Substitutions at the interface of a nanobody and a bacterial phosphatase-like domain

The target was a protein from Pseudomonadota annotated as containing the phosphatase-like domain of a beta-lactamase hydrolase-like protein. Its binding site consisted of a largely hydrophobic helical surface and the loops beside it.

Target sequence, possibly one domain of the protein: MSDFRPLSAQFSVAPQIGIEDVAEAKAQGFALVINNRPDGEEPAAPQGEHISTACAAEGLAYAAIPIGHAGFSHAQIDALDKLLASATGPILAYCRSGTRSTHLWALTRARAGDDVGGIVDAAAKAGYDLSGLRPMLDALSGEK

Starting nanobody (VHH) sequence: EVQLVESGGGLVQAGGSLRLSCVASGIGANVYNMAWYRQPPGNERDWVATIFGGITVYADSVKGRFTVSRDNAKNTLYLQMNSLEPEDTATYYCWDYDRKIWGQGTLVTVSS

This is the structural model for those sequences.
């Protein structure tokens, strides 16, 4: 069974997905799959091209926003912000464990001015503890 | 096992400057997602600044005076503190978000 973890009605995260998960994402009504893993990070896992091809076969849109070990950037937040604004349906984002995908979502929503308590609570319900990021997310939210 | 060690604290007069360092050591050590906290005497630890990948954010009380930075080649996090005030007197700690570990702290005393 696929391990899709909702953060909102519009956005879910997952650990590394396979081809079978792409079909399940289509069946559940997802419109876009976002790959947050750099290619080659785990050679044995399906690489971005394999997932992109599977998405095309299912009629799902695909985008890559790779997040490496050097961390997050405002460019990545901008990229996700654009995809959220243009989305025609719910988005599924994945990385190795879902943590980077959750972090990018949280940074994006905080910078957009969403309630930070709500962001942290949604992540916790999905199994991601962002409580230590709260001061940073609050500060980022206040900057707009 | 990764360890964090802060240094650079000391006694400085108000209006002065100080640069703190936090060195991460051990197998797999890095300073990608880090924060500075401070604990004034007799008080709780307060958040000061975060560097999270390429994103930096600061507490209102230090904006414009403090700058967080890092040198990935040296696994070292920095806090440049300018225009110091007596209210900045505290033990300063670095925090690693990924490993959820604290450094041992370095004392900064700002005299009036």
């Amino acid at each position: 069974m696929s391990d899709f973890r909702p953060l909102s009605a519009q956005f879910s995260v997952a650990p590394q997905i396979g081809i079978e998960d792409v079909a399940e994402a289509k069946a559940q009504g997802f419109a876009l799959v976002i790959n947050n893993r750099p290619d080659g990070e785990e050679p044995a896992a399906p690489q971005g091209e394999h997932i992109s091809t599977a998405c095309a076969a299912e009629g799902l849109a695909y985008a890559a926003i790779p997040i490496g070990h050097a961390g997050f950037s405002h460019a990545q937040i901008d990229a996700l912000d654009k995809l959220l604004a243009s989305a025609t349906g719910p988005i599924l984002a994945y990385c190795r464990s879902g943590t980077r995908s959750t972090h990018l979502w949280a940074l994006t929503r905080a910078r957009a001015g969403d309630d930070v308590g709500g962001i942290v609570d949604a992540a916790a319900k999905a199994g991601y503890d962002l409580s230590g990021l709260r001061p940073m997310l609050d500060a980022l939210s206040g900057e707009k | 096992e990764v360890q964090l060690v802060e240094s650079g604290g000391g006694l400085v007069q108000a209006g002065g400057s100080l640069r703190l360092s936090c060195v991460a050591s051990g197998i797999g050590a890095n300073v990608y997602n880090m924060a500075w906290y401070r604990q004034p005497p007799g008080n709780e630890r307060d958040w000061v600044a975060t560097i999270f990948g390429g994103i930096t954010v600061y507490a209102d009380s230090v904006k414009g005076r403090f700058t967080v930075s890092r040198d990935n080649a040296k696994n070292t996090l920095y806090l440049q503190m300018n225009s110091l005030e007596p209210e900045d007197t505290a033990t300063y700690y670095c925090w690693d978000y990924d490993r959820k570990i604290w450094g041992q702290g370095t004392l900064v005393t700002v005299s009036s």

Residues are numbered sequentially along each chain, without an antibody numbering scheme. All structures were modeled, and every statement about binding is a prediction drawn from those interfaces rather than a measurement.

In the starting design, Phe52 of the binder's CDR2 loop lay against target Phe72, His103, Leu107, Leu133 and Met136. Binder Gly54 made a backbone-to-backbone hydrogen bond with target Phe72, while binder Thr50, Ile55 and Val57 covered the surrounding surface. Tyr32 of CDR1, framework Trp47 and Tyr97 of CDR3 completed the binder's side of the interface. Each candidate was made from, and compared with, the best design so far, called the working design.

The substitution Y97S, in CDR3, was predicted to be deleterious. Tyrosine had rested on target Gly132 and Leu133, whereas serine only grazed target Pro135. The binder shifted, and although it found new contacts elsewhere, its Trp47 left target Pro135 and Met136. Serine was probably too small and polar to replace the ring.

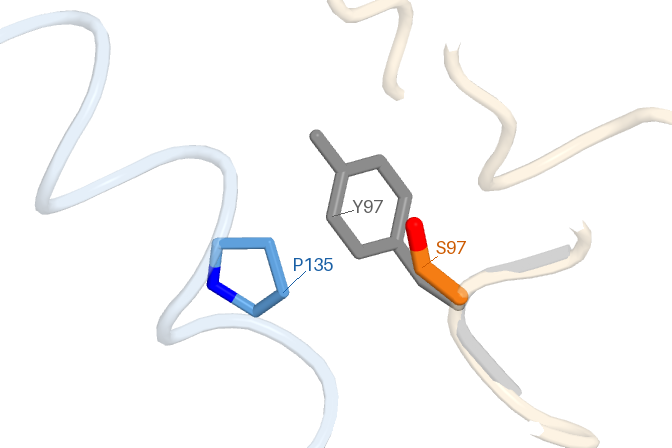
Y97S near target Pro135, with the old binder laid onto the new pose, the old side chain gray, the new one orange and the target residue blue. Each close-up shows one of several predicted models, with close polar atoms joined by dashes; the text goes by what most predictions agree on, which may be fewer bonds.

With G53M, in CDR2, computed binding went down sharply. Glycine had sat in light contact with Ala70, Gly71 and Phe72 of a target loop. The methionine candidate could not be placed with confidence, so a lack of room beside that loop was only a possible explanation.

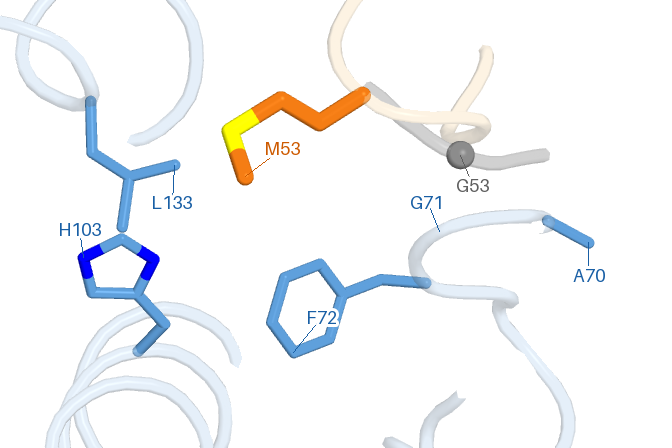
G53M with target Ala70, Gly71, Phe72, His103 and Leu133.

F52H was predicted to be roughly neutral, and the working design kept phenylalanine. Histidine retained target Phe72 and Met136 but gave up His103, Leu107 and Leu133. In exchange it touched target Gly71 and hydrogen-bonded to the Phe72 backbone, while binder Asn33 bonded to the backbone of target His69. These polar interactions may have offset the lost hydrophobic packing.

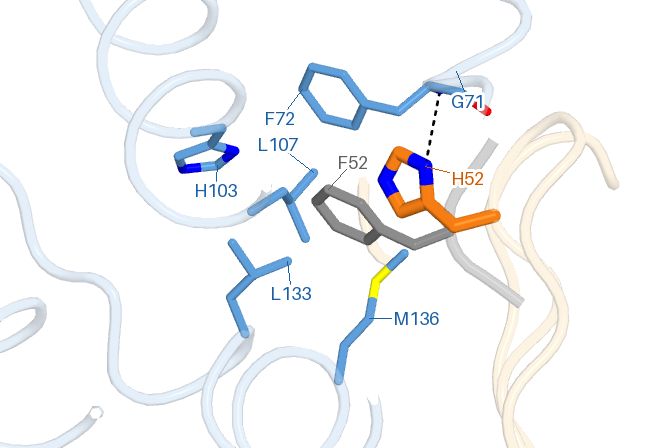
F52H with target Gly71, Phe72, His103, Leu107, Leu133 and Met136.

The predicted effect of G53L was strongly negative. Leucine reached target Ser73 and His74, with a backbone hydrogen bond to the latter, but the binder now sat differently. Despite other new contacts, its Tyr32 lost target Ala70 and its Trp47 lost target Met136 and Ala139. Accommodating the side chain apparently cost more across the interface than it returned locally.

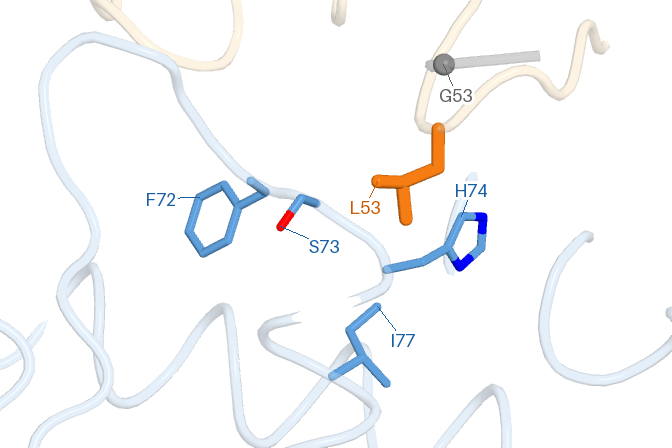
G53L with target Phe72, Ser73, His74 and Ile77, the old binder laid onto the new pose.

F52V was predicted to be highly deleterious. No reliable pose emerged, so the new contacts were unknown. A short, branched valine presumably could not span the target surface from Phe72 to Leu107 and Leu133 as the phenyl ring had.

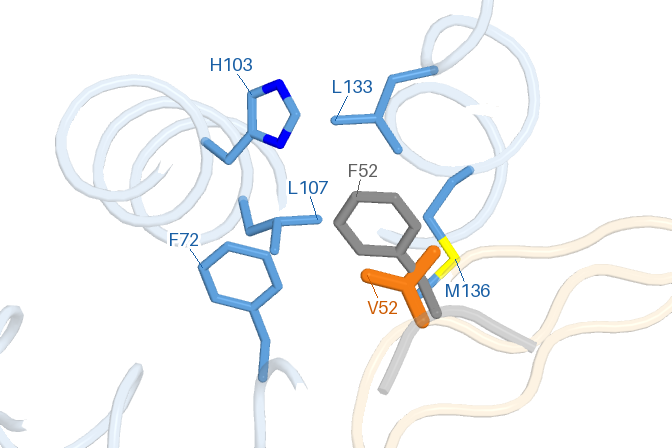
F52V with target Phe72, His103, Leu107, Leu133 and Met136.

Computed binding went up with Y97L, and this candidate became the working design. Leucine kept the contact with target Leu133 but not with Gly132, and binder Ile55 gained a contact with target Met136. Unlike serine, leucine offered a hydrophobic partner for Leu133, although the contacts did not clearly explain its advantage over tyrosine.

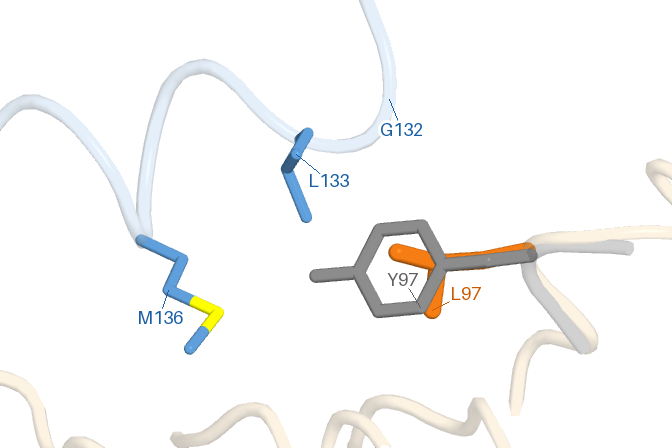
Y97L with target Gly132, Leu133 and Met136.

F52Y had a negative predicted effect. The ring still lay against target Phe72, Leu107, Leu133 and Met136, but a hydrogen bond replaced its packing against His103. Elsewhere, binder Leu97 lost target Leu133, and a salt bridge between binder Lys63 and target Glu143 disappeared. Making room for the hydroxyl may have disturbed more than the new bond could repay.

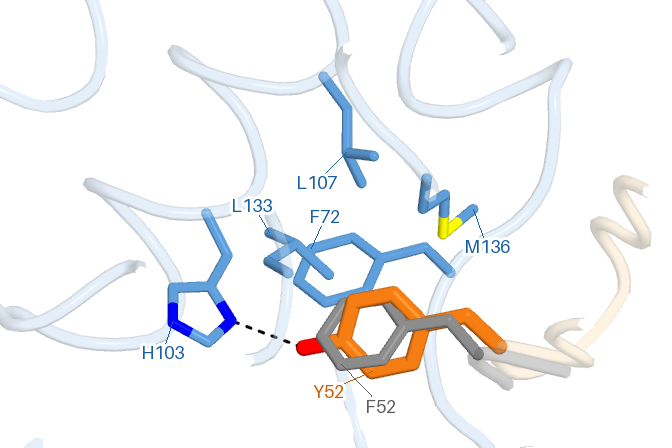
F52Y with target Phe72, His103, Leu107, Leu133 and Met136.

G54L, in CDR2, was predicted to be beneficial, making G54L+Y97L the working design. The backbone hydrogen bond to target Phe72 survived, and the new side chain settled against target Ser73. The gain probably came from covering additional surface while preserving the backbone pairing. The adjacent glycines at binder positions 53 and 54 thus responded to leucine in opposite ways.

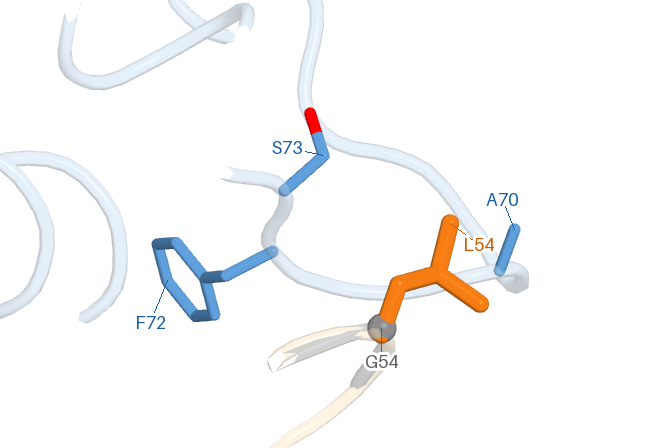
G54L with target Ala70, Phe72 and Ser73.

With V57W, further along CDR2, computed binding went down steeply. Valine had fitted against Met136, Ala139 and Leu140 on a target helix. The much larger indole may not have fitted there, but the modeled placement was too uncertain to show this.

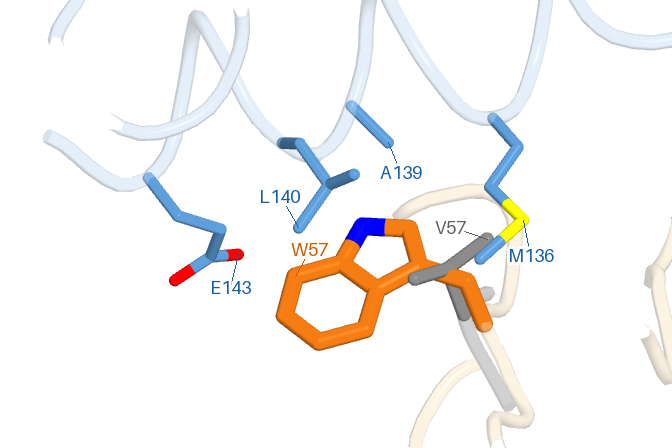
V57W with target Met136, Ala139, Leu140 and Glu143.

The reversion L97Y had a positive predicted effect and was carried forward, leaving G54L as the working design's only substitution. Where leucine had touched just target Leu133, tyrosine also met Gly132 and His103 and hydrogen-bonded to the histidine. This seemed to outweigh a lost salt bridge between binder Lys100 and target Asp129. Tyrosine had not reached His103 in the starting design, which suggested that Leu54 had altered how CDR3 met the target. The preferred residue at one position could therefore depend on a residue in another loop.

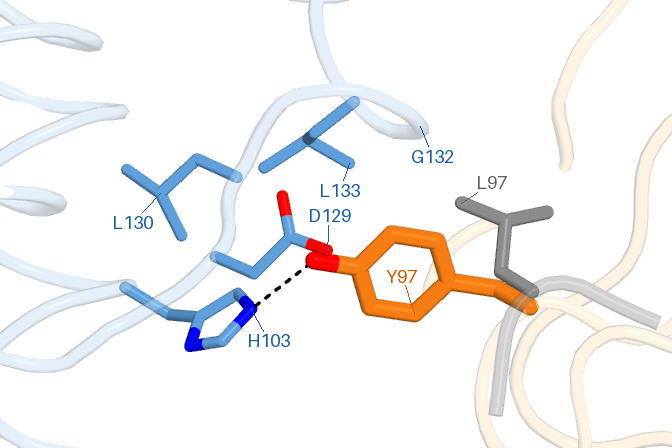
L97Y with target His103, Asp129, Leu130, Gly132 and Leu133.

F52M was predicted to be strongly deleterious. Methionine held on to target Phe72, Leu133 and Met136 but missed His103 and Leu107. In CDR3, Tyr97 lost both its packing and its hydrogen bond with target His103, and Trp95 lost target Gly132. A flexible chain, though hydrophobic, appeared unable to fill the site or support the neighboring contacts as a flat ring did.

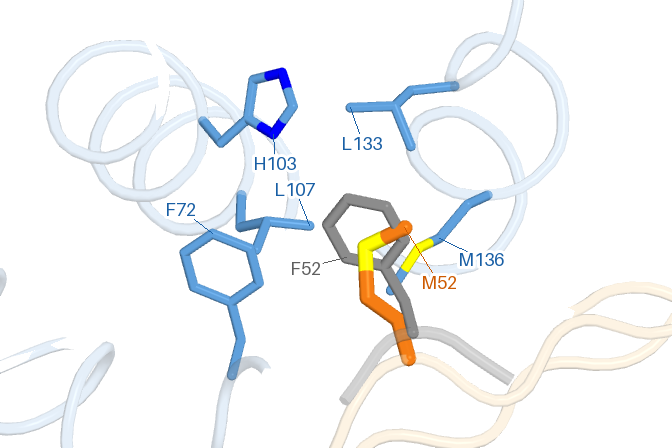
F52M with target Phe72, His103, Leu107, Leu133 and Met136.

L54M left computed binding about unchanged, so leucine stayed. Methionine made the same backbone hydrogen bond to target Phe72 and the same contact with Ser73. Side-chain shape seemed to matter less here than at binder position 52.

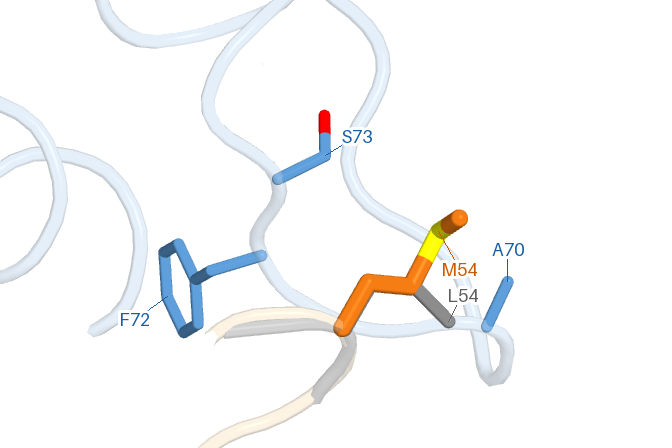
L54M with target Ala70, Phe72 and Ser73.

For G53Y, the predicted effect was large and negative. Tyrosine pressed against target Gly71 and Phe72, which glycine had only brushed. Some contacts formed elsewhere, but binder Trp47 lost target Pro135 and Ala139, and binder Phe52 lost target His103. As with leucine at this position, added bulk seemed to displace other parts of the interface.

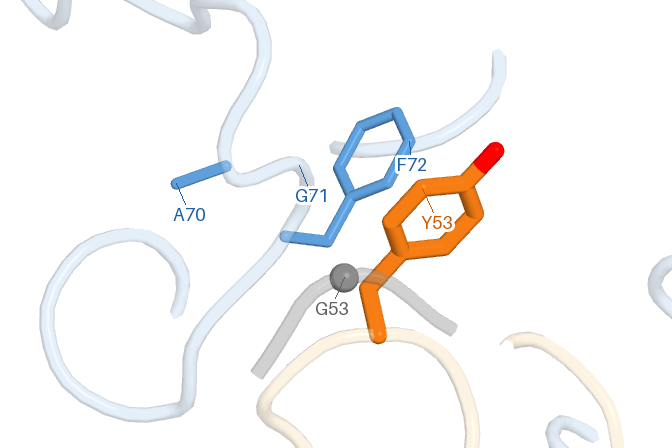
G53Y with target Ala70, Gly71 and Phe72.

When F52V was made in the presence of Leu54, computed binding again went down sharply. The candidate once more lacked a dependable pose. The added contact at position 54 apparently could not compensate for removing the ring that had bridged the target's loop and helices.

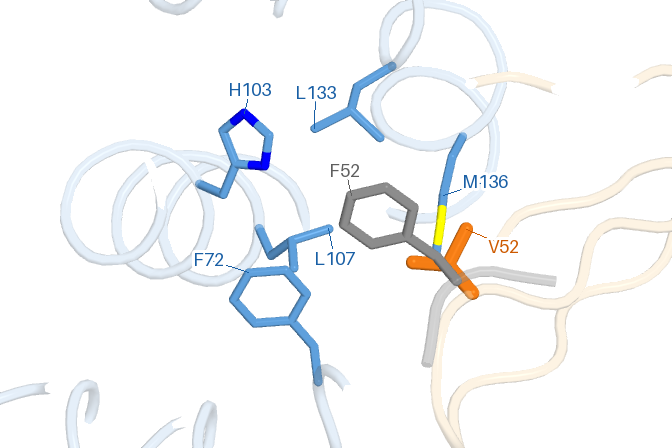
F52V with target Phe72, His103, Leu107, Leu133 and Met136.

Y97F was predicted to be deleterious. Phenylalanine still covered target Gly132 and Leu133, but it neither touched nor hydrogen-bonded to His103, and binder Trp95 lost target Gly132. Because the two side chains differ only by a hydroxyl, this comparison supported a role for the bond to His103.

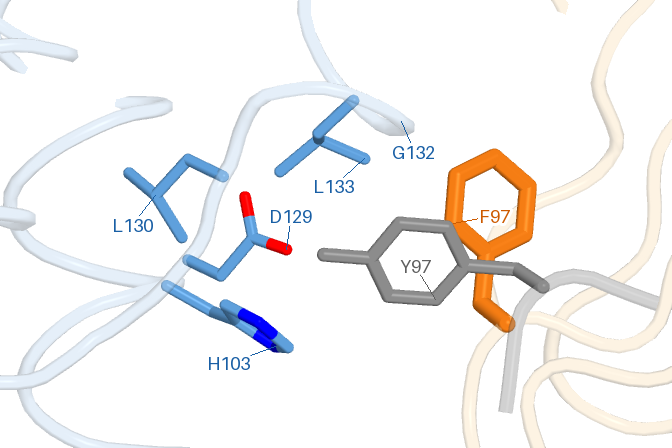
Y97F with target His103, Asp129, Leu130, Gly132 and Leu133.

The best design overall carried G54L alone, with the original tyrosine restored at position 97. Its computed binding was far better than that of the starting nanobody, and its interface was modeled with confidence.

Final sequence: EVQLVESGGGLVQAGGSLRLSCVASGIGANVYNMAWYRQPPGNERDWVATIFGLITVYADSVKGRFTVSRDNAKNTLYLQMNSLEPEDTATYYCWDYDRKIWGQGTLVTVSS

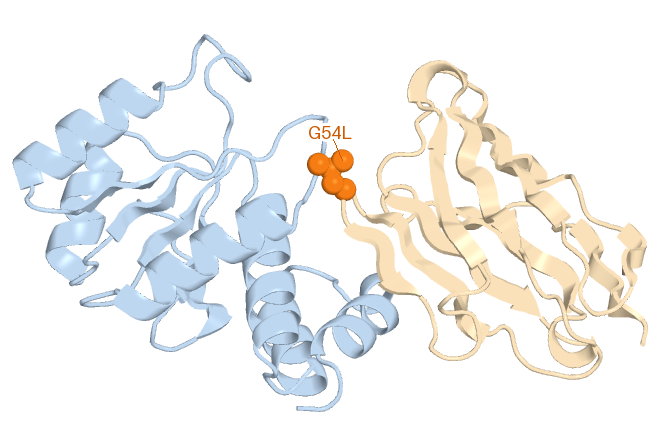
The whole final complex, with the target pale blue, the binder pale orange and the G54L side chain as orange spheres.

Taken together, the predictions favored a binder centered on Phe52, its ring lying among target Phe72, His103, Leu107, Leu133 and Met136, with histidine the only tested replacement that was tolerated. They favored glycine at binder position 53 and leucine or methionine at 54, where the backbone paired with target Phe72 and the side chain covered Ser73. With Leu54 present, they preferred tyrosine at 97, which could both pack against target Leu133 and hydrogen-bond to His103. Binder Trp47, Thr50, Ile55, Val57 and Trp95 supplied the surrounding packing, though only Val57 among them was varied. The predictions argued against bulky residues at 53, tryptophan at 57, serine or phenylalanine at 97, and valine, methionine or tyrosine at 52.